The target is cytochrome c from Gammaproteobacteria.

Target sequence: MNKILTLVLTLFGTVLAPTTAWSKDDPAAGAQLYTVHCTACHGANRAGIPPTFPALTDVAKRLQPAQIKEKISKGGGLMPPFSQLSAQEIDNLASYLAK

Starting antibody Fv, numbered sequentially along each chain: VH: QVQLQQSGAELAKPGASVNLSCKASGYTFTDHYIHWVKQRPGQGLEWIGYIYPDDGLISYNQQFKDKATLTADKSSSTAYMQLSRLTYEDSSVYYCARQYSDPRTFTLYMDVWGTGTTVTVSS VL: DVLMTQIPLSLPVSLGDQASISCRSSQNVIYKLGLIGLEWYLQKPGQSPKLLIYKASNRFSGVPDRFSGSGSGTDFTLKISRVEAEDLGVYYCFQSLHSPMTFGSGTKLEIK

Co-folded model of the target and the binder:
Amino acid sequence: MNKILTLVLTLFGTVLAPTTAWSKDDPAAGAQLYTVHCTACHGANRAGIPPTFPALTDVAKRLQPAQIKEKISKGGGLMPPFSQLSAQEIDNLASYLAK
Amino acid sequence: QVQLQQSGAELAKPGASVNLSCKASGYTFTDHYIHWVKQRPGQGLEWIGYIYPDDGLISYNQQFKDKATLTADKSSSTAYMQLSRLTYEDSSVYYCARQYSDPRTFTLYMDVWGTGTTVTVSS
Amino acid sequence: DVLMTQIPLSLPVSLGDQASISCRSSQNVIYKLGLIGLEWYLQKPGQSPKLLIYKASNRFSGVPDRFSGSGSGTDFTLKISRVEAEDLGVYYCFQSLHSPMTFGSGTKLEIK
């Protein structure tokens, strides 16, 4: 009785997969957010309309992930801030843009 | 009062390089674009490119891609343009201009211009 | 490159005349979201260019109401209802939507 209960509690205690949705970036969710919020300026193909709306095809080569997230949340130039997006949504967008 | 103060006239020999400066005051330097514009004696205006000082985004006119190098120093609120491998055809007045940007109305315009820097390339 | 064609290249006037300057772009310079990449600048002799009109029809702060801009798509006009001596110089249209950004060739407004 006590050894079986101890093993059951230990097995349930050790099955804690540490992954949660908010701790894991989701580029597919990012792609959906991109379609809704970004395509009017940056295009569905991420080519933009340079020089006014820059291309995002190589954005991960010129900006670090933290800079991409800050640009989305703060905006800059003609890009408005996206303060309505949660931190997880911004993380998902940034992971999509890194591809 | 928003101002762009440009560096003084440059006299250079063919093949040399010059570095032109554009010091901004009276606004937050990182909020707006800085454009560079060339004007040959008695001629019209040519767009060289811009820099956005906040993140260092640069766009060049392809004609100037191998001629001009744009940089910005946030700490001094100064934009720079280096002209390299100078030829006689680079003799011109060079302007910097602030492009005001407002994302709420998608509005852009070059509302403040420097007084220009004359570059003379002569042997 | 987007070609900005200005007509006329030279516009001799008497003071008090109405003046009209045409600018035609080889591509559409109007975009959605209210972005209009068409501006007018005046360069007086020995001076830097100065902004007159932005988004095709909006007068910049301090520009007299005798200046008006109009047009859409590829065809734009700057009008001066009563030319004054301070209006003399070279007028440039400018498109800021397409790379490279391009100026028109200029229209010299001068006294005949």
């Amino acid at each position: 009785m006590n050894k079986i209960l101890t093993l059951v509690l230990t097995l349930f205690g050790t099955v804690l997969a540490p992954t949660t949705a908010w701790s894991k970036d989701d580029p597919a969710a990012g792609a959906q957010l991109y379609t809704v919020h970004c395509t009017a300026c940056h295009g569905a193909n991420r080519a933009g309309i340079p020089p006014t709306f820059p291309a995002l095809t190589d954005v991960a080569k010129r900006l670090q992930p933290a800079q991409i997230k800050e640009k989305i949340s703060k905006g800059g130039g003609l890009m408005p801030p996206f303060s309505q997006l949660s931190a997880q949504e911004i993380d998902n967008l940034a992971s999509y843009l890194a591809k | 009062q928003v101002q762009l103060q440009q560096s003084g006239a440059e006299l250079a020999k063919p093949g040399a390089s010059v570095n032109l400066s554009c010091k901004a005051s009276g606004y937050t330097f990182t909020d707006h674009y800085i454009h560079w514009v060339k004007q040959r004696p008695g001629q019209g205006l040519e767009w060289i490119g811009y820099i956005y000082p906040d993140d260092g985004l640069i766009s060049y006119n392809q004609q100037f891609k191998d001629k001009a190098t744009l940089t910005a120093d946030k700490s001094s609120s100064t934009a720079y343009m280096q002209l390299s491998r100078l030829t006689y055809e680079d003799s011109s007045v060079y302007y910097c201009a602030r492009q005001y940007s407002d994302p709420r109305t998608f509005t852009l315009y070059m509302d403040v211009w420097g007084t220009g820097t004359t570059v003379t390339v002569s042997s | 490159d987007v070609l900005m064609t200005q007509i006329p290249l030279s516009l001799p006037v008497s003071l008090g005349d109405q003046a009209s300057i045409s600018c035609r772009s080889s591509q559409n310079v109007i975009y959605k979201l209210g972005l209009i990449g068409l501006e007018w600048y005046l360069q007086k002799p020995g001076q830097s260019p100065k902004l007159l009109i932005y988004k095709a029809s909006n007068r910049f702060s301090g520009v007299p109401d005798r200046f008006s801009g109009s047009g859409s798509g590829t065809d734009f006009t700057l009008k001066i209802s009563r030319v004054e001596a301070e209006d003399l110089g070279v007028y440039y249209c400018f498109q800021s939507l397409h790379s490279p950004m391009t100026f028109g060739s200029g229209t010299k407004l001068e006294i005949k």

All structures and changes in binding here come from prediction, not from measurement.

Problem: What happens when the starting design takes two replacements, VH Tyr52 to His and VH Asp102 to Glu?

Solution: The variant is predicted to bind far worse. In the starting design, VH Tyr52 lies against target Gly76 and Gly77 and hydrogen-bonds to the Gly77 backbone, while VH Asp102 only grazes target Gly77 and Leu78. Glycines leave their backbone open to a flat ring, and the shorter histidine may fail to reach it. The variant cannot be placed reliably on the target, however, so neither replacement can be singled out.

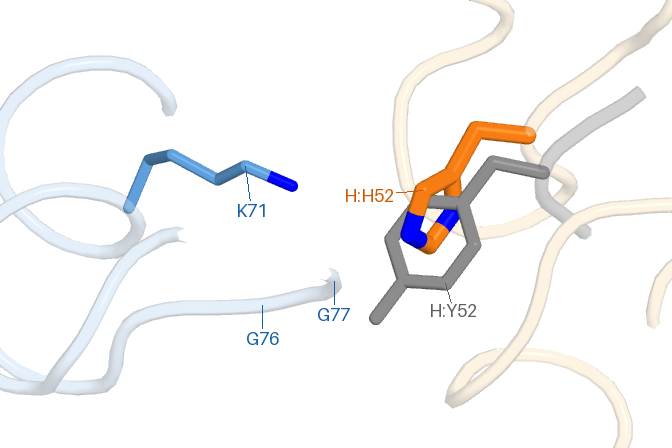
VH Tyr52 to His near target Lys71, Gly76 and Gly77, with the old side chain gray, the new one orange and target residues blue. In every panel, a dashed line is a polar contact in that particular model; the text follows the consensus of the predictions, so the two can differ.

Problem: The starting design is still the current lead. How does it respond to VH Tyr50 to His with VL Leu97 to Ala?

Solution: The modelled interface deteriorates. VH His50 still rests on target Pro51 but lacks the tyrosine's hydrogen bond to that residue's backbone. VL Ala97 loses the backbone hydrogen bond to target Thr52 and merely brushes target Ile49 and Pro50. VL Tyr31 shifts its hydrogen bond from target Ala40 to Thr52, which apparently does not make up the loss.

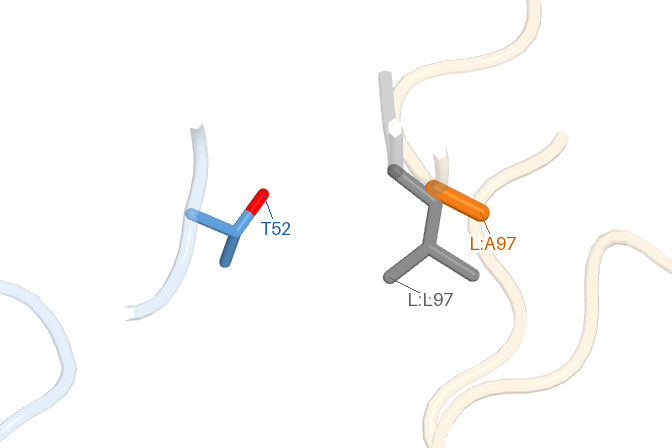
VL Leu97 to Ala beside target Thr52.

Problem: What follows from VH Pro103 to Ile together with VL His98 to Gln?

Solution: This pair is expected to hurt greatly, and no dependable binding arrangement emerges. VH Pro103 sits against target Leu78 and Pro80 in the current lead, whereas VL His98 has only glancing contact with target Pro50 and Pro51. Proline restricts the backbone, so its removal may unsettle CDR-H3, although the VL replacement could also contribute.

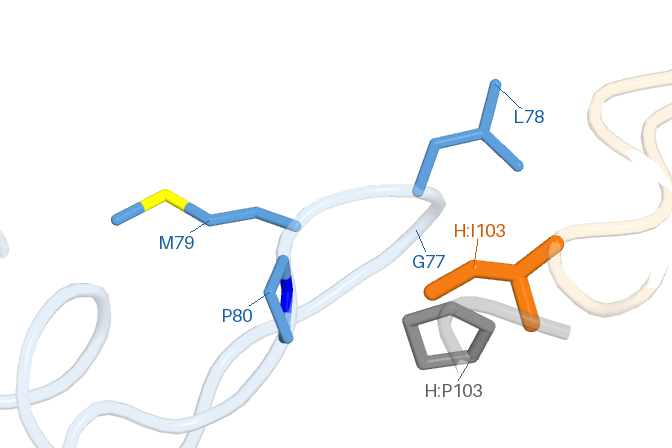
VH Pro103 to Ile with target Gly77, Leu78, Met79 and Pro80.

Problem: How does a variant with VH Ser101 to Thr and VL Tyr31 to Ser compare?

Solution: Predicted binding is essentially unchanged, and the current lead stays. VH Thr101 meets target Gly77 as serine does. VL Ser31 gives up the tyrosine's hydrogen bond to the target Ala40 backbone and its packing on target Ile49 and Phe53. Nearby, VL Leu33 settles onto target Cys41 and Phe53, perhaps compensating by covering part of the same nonpolar surface.

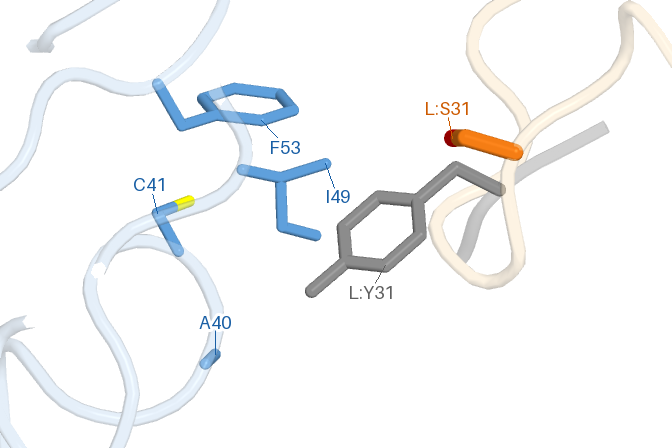
VL Tyr31 to Ser among target Ala40, Cys41, Ile49 and Phe53.

Problem: What is the effect of VH Tyr33 to His plus VL Leu33 to Ser?

Solution: The variant is inferior by the score. Packing on target Gly77 fades to a light touch with VH His33, and VH Tyr52 also stops packing there. VL position 33 trades faint contact with target Ala40 and Cys41 for faint contact with target Phe53. Smaller, more polar side chains may cover the surface less well, despite a new salt bridge from VH Asp55 to target Arg62.

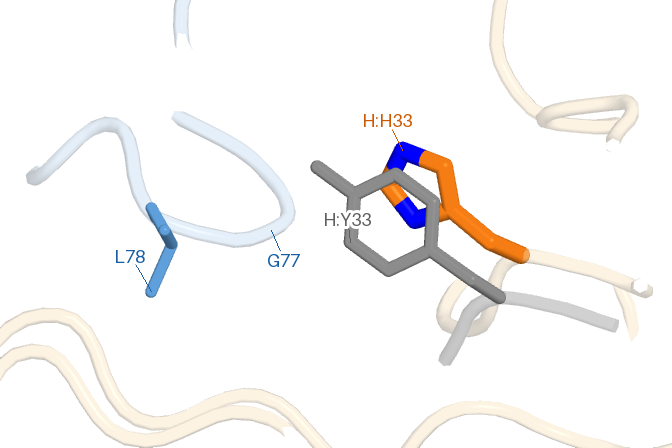
VH Tyr33 to His next to target Gly77 and Leu78.

Problem: Suppose the replacements are VH Asp54 to Leu and VL Leu33 to Asp. What then?

Solution: Binding is predicted to be much worse, with no trustworthy model of the complex. VH Asp54 in CDR-H2 forms salt bridges with target Lys71 and Lys74, which an uncharged leucine cannot do. VL Asp33 also introduces a charge where leucine skims target Ala40 and Cys41. Either mismatch could be responsible.

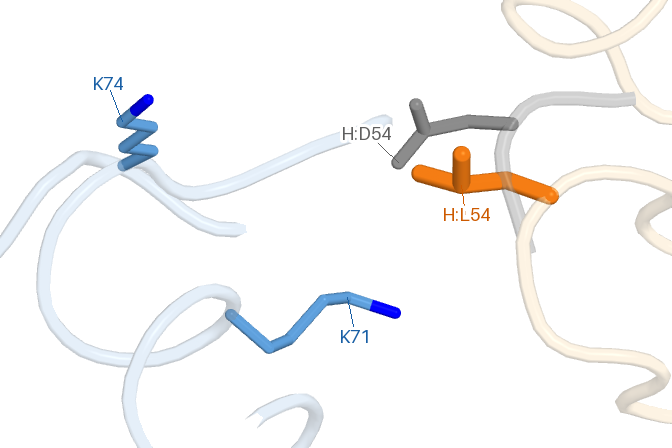
VH Asp54 to Leu facing target Lys71 and Lys74.

Problem: Where do VH Asp102 to Trp and VL Ser99 to Ile take the design?

Solution: The modelled interface deteriorates sharply, and the variant's position on the target is uncertain. In the current lead, the small VL Ser99 fits against target Pro51, and VH Asp102 lies at the fringe of target Gly77 and Leu78. Both replacements add bulk, so crowding is a plausible cause.

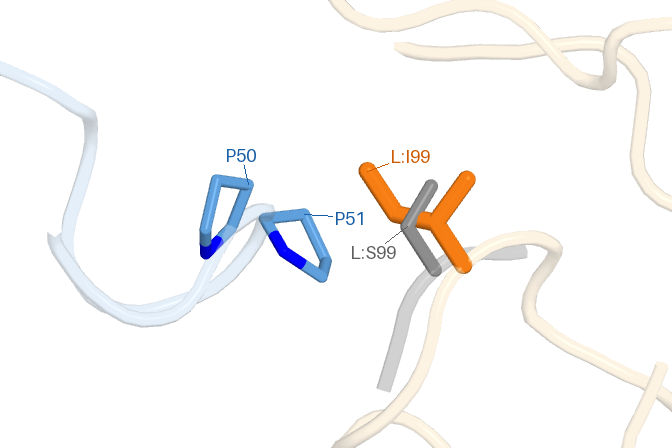
VL Ser99 to Ile alongside target Pro50 and Pro51.

Problem: What comes of VH Leu108 to Lys combined with VL Ile30 to Ser?

Solution: The variant is predicted to bind better and becomes the current lead. VH Lys108 in CDR-H3 keeps the leucine's contact with target Leu78, and adds packing and a hydrogen bond to target Thr52. Lysine suits such a mixed site because its hydrocarbon stem ends in a hydrogen-bond donor. VL position 30 makes no lasting target contact in either form, so the lysine is the likelier cause, though it is not tested alone.

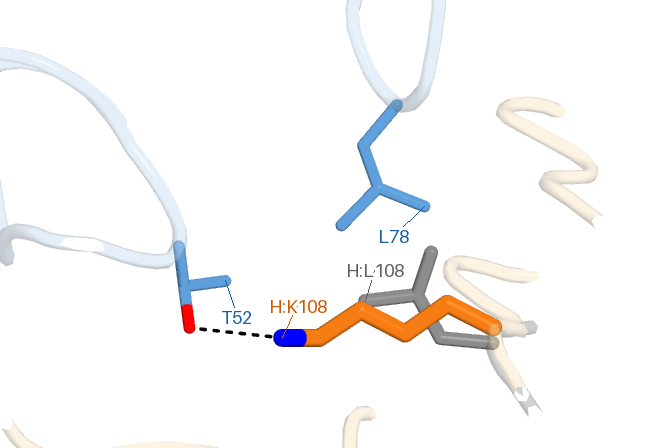
VH Leu108 to Lys with target Thr52 and Leu78.

Problem: From this new lead, how do VH Phe106 to Ala and VH Lys108 to Tyr fare?

Solution: They are expected to hurt severely, leaving no convincing bound structure. Alanine removes the ring that lies on target Cys41 and Phe53. Tyrosine puts a rigid ring where the flexible lysine reaches target Thr52 and Leu78. A gap at one site, a poor fit at the other, or both could explain the result.

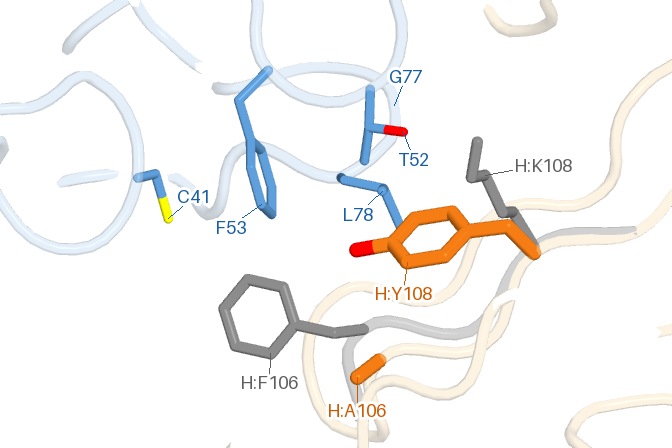
VH Lys108 to Tyr and VH Phe106 to Ala, laid onto the earlier design's pose, with target Cys41, Thr52, Phe53, Gly77 and Leu78.

Problem: What do VH Asp54 to Lys and VL Leu97 to Ser do to the current lead?

Solution: The result is inferior by the score, and the antibody sits differently on the target. VH Lys54 loses the salt bridge to target Lys71 and finds no stable partner. VL position 97 leaves target Thr52, with the serine now touching target Pro65 and making a backbone hydrogen bond to target Lys69. Repulsion between VH Lys54 and the target's lysines may encourage the move.

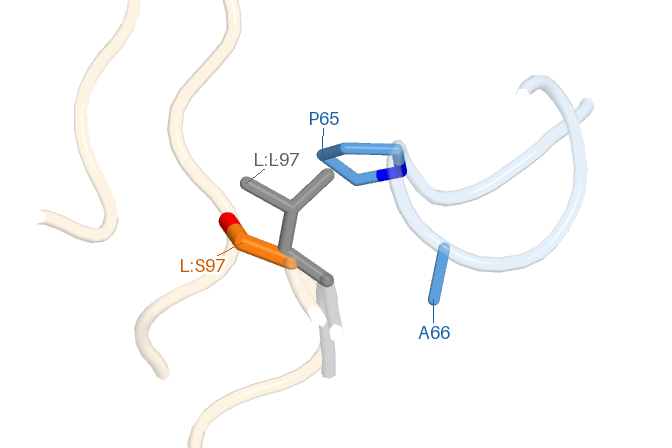
VL Leu97 to Ser near target Pro65 and Ala66, with the old binder laid onto the new pose.

Problem: How does the design respond to VH Tyr50 to Val and VL Leu33 to Asn?

Solution: The modelled interface improves, and both replacements join the current lead. VH Val50 keeps contact with target Pro51 without the tyrosine's hydrogen bond. VH Ser59 now meets that proline as VL Ser99 leaves it, and VL Leu97 gains packing on target Ile49. VL Asn33 only grazes target Cys41 and Phe53. The compact, nonpolar valine may let its neighbours settle around the proline in a way that neither tyrosine nor histidine allows, but its share of the gain is unknown.

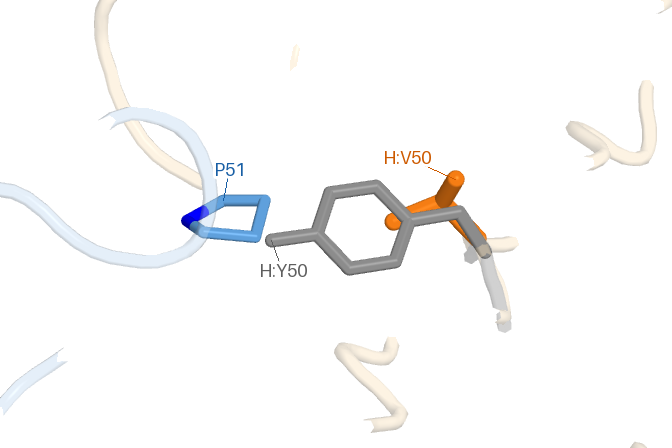
VH Tyr50 to Val against target Pro51.

Problem: What happens when VH Pro103 to Ile is paired with VL Leu35 to Val?

Solution: This variant is predicted to bind far worse. VH Ile103 retains target Leu78 and Pro80 but loses the proline's contact with target Met79, while VL Val35 still touches target Phe53. These modest differences hardly explain so large a drop. Both variants carrying VH Ile103 fare very poorly, which suggests that the loop depends on proline's shape.

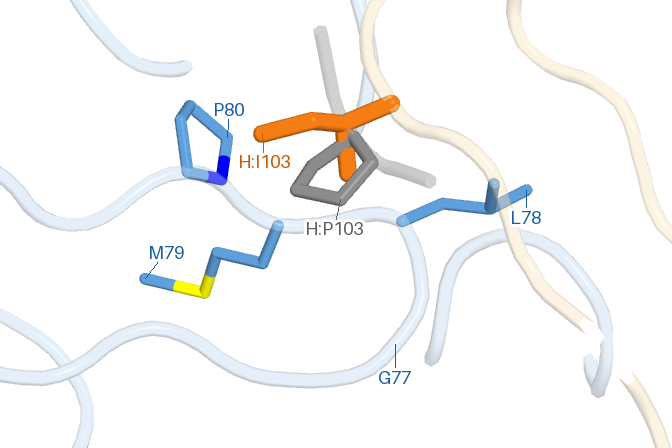
VH Pro103 to Ile beside target Gly77, Leu78, Met79 and Pro80.

Problem: What is the outcome of VH Phe106 to Ile with VL Phe60 to Ala?

Solution: The pair is expected to help and is carried into the current lead. VH Phe106 rests on target Cys41, whereas isoleucine only brushes target Phe53 and Leu78. VL position 60, in CDR-L2, has no persistent contact with the target before or after. The contacts do not account for the gain.

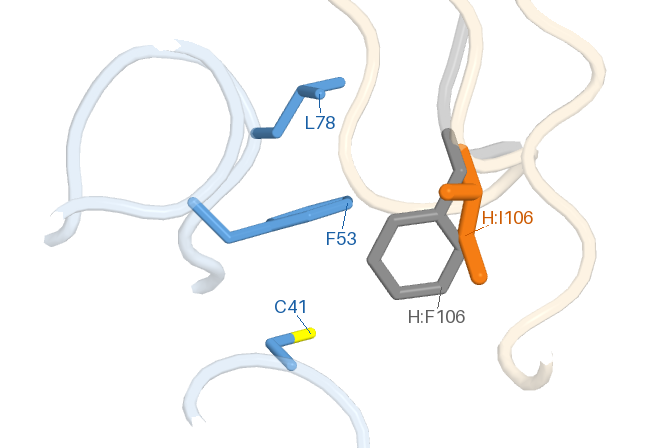
VH Phe106 to Ile among target Cys41, Phe53 and Leu78.

Problem: How do VH Tyr33 to Leu and VL Leu35 to Phe compare with that lead?

Solution: Predicted binding is worse. VH Leu33 loses the tyrosine's light contacts with target Pro51, Pro54 and Gly77. VL Phe35 reaches target Thr52 as well as Phe53, and VH Ile106 and VL Leu97 also close in on target Phe53. More contacts need not mean a better fit: the ring may crowd this patch, or the lost tyrosine may matter more than its contacts imply.

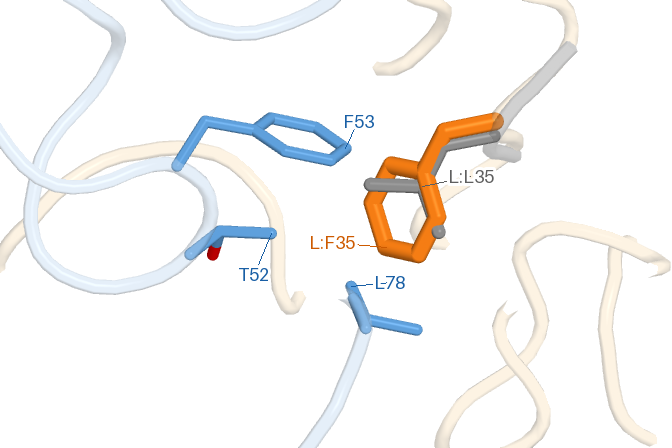
VL Leu35 to Phe near target Thr52, Phe53 and Leu78.

Problem: What if the current lead takes VH Val50 to Tyr and VL Lys32 to Arg?

Solution: The variant is far inferior by the score. VH Tyr50 regains its hydrogen bond to the target Pro51 backbone, and VL Ser99 replaces VH Ser59 against that proline. VL Arg32 exchanges the lysine's packing on target Ala40 for marginal contact with target Thr39, Ala40 and Gly43. The result agrees with a preference for valine at VH position 50, though the looser arginine may share the blame.

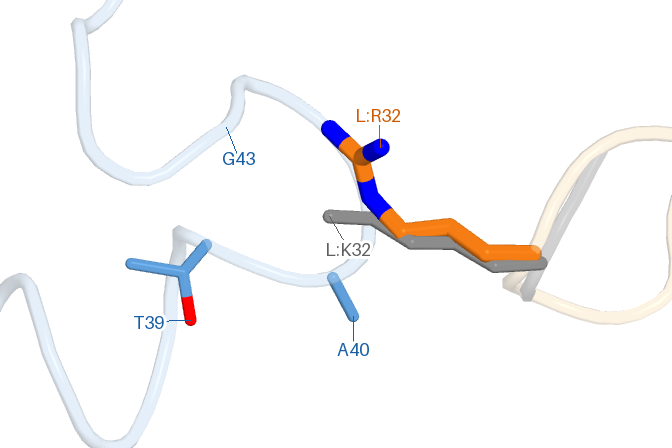
VL Lys32 to Arg with target Thr39, Ala40 and Gly43.

Problem: What results from VH Leu57 to Lys and VL Leu35 to Ile?

Solution: The modelled interface deteriorates badly, and the antibody has no reliable placement. In the current lead, VH Leu57 covers target Pro54 and VL Leu35 covers target Phe53. Lysine brings charge to a nonpolar contact, and isoleucine branches closer to the backbone than leucine. Either could spoil the fit.

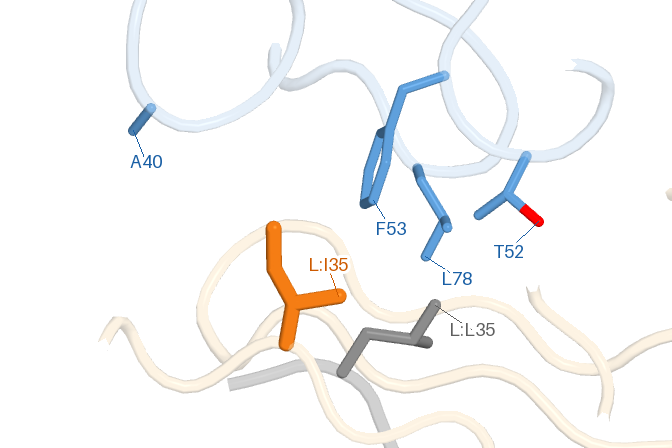
VL Leu35 to Ile beside target Ala40, Thr52, Phe53 and Leu78.

The best design overall carries VH Tyr50 to Val, Phe106 to Ile and Leu108 to Lys, with VL Ile30 to Ser, Leu33 to Asn and Phe60 to Ala. It is predicted to bind far better than the starting design, and its interface is modelled with confidence.

Final sequence: VH: QVQLQQSGAELAKPGASVNLSCKASGYTFTDHYIHWVKQRPGQGLEWIGVIYPDDGLISYNQQFKDKATLTADKSSSTAYMQLSRLTYEDSSVYYCARQYSDPRTITKYMDVWGTGTTVTVSS VL: DVLMTQIPLSLPVSLGDQASISCRSSQNVSYKNGLIGLEWYLQKPGQSPKLLIYKASNRASGVPDRFSGSGSGTDFTLKISRVEAEDLGVYYCFQSLHSPMTFGSGTKLEIK

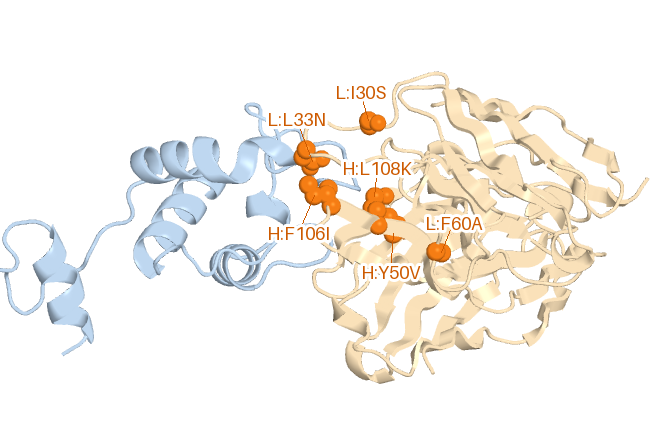
The whole final complex, with the target pale blue, the binder pale orange and side chains that differ from the start as orange spheres.

Since every variant combines two replacements, the preferences at single positions are inferences. The predictions favor close, largely aliphatic packing around the target loop from Ile49 to Pro54. VH Val50, VH Ser59 and VL Met101 surround target Pro51, while leucines at VH 57, VL 35 and VL 97 meet target Pro54, Phe53 and Ile49, respectively. The backbones of VL Ser96 and Leu97 hydrogen-bond to target Thr52. A long, flexible VH Lys108 spans target Thr52 and Leu78, although its hydrogen bond is absent from the final model.

Along target Gly76 to Pro80, the predictions favor tyrosine at VH 52 for the exposed backbone, a small residue at VH 101 and proline at VH 103. Target Lys71 calls for acidic partners at VH 54 and 55. VL Tyr31, Lys32 and Asn33 cover the patch around target Ala40 and Phe53, where the tyrosine appears replaceable, at least in the starting design.

The computed results argue against removing the acid at VH 54, the proline at VH 103 or the tyrosines at VH 33 and 52. They also disfavor variants with a ring at VH 50 or 108, a charge at VH 57, extra bulk at VH 102 or VL 99, or a substitute for leucine at VL 35. On this surface, they appear to reward a well-matched shape more than an added contact or hydrogen bond.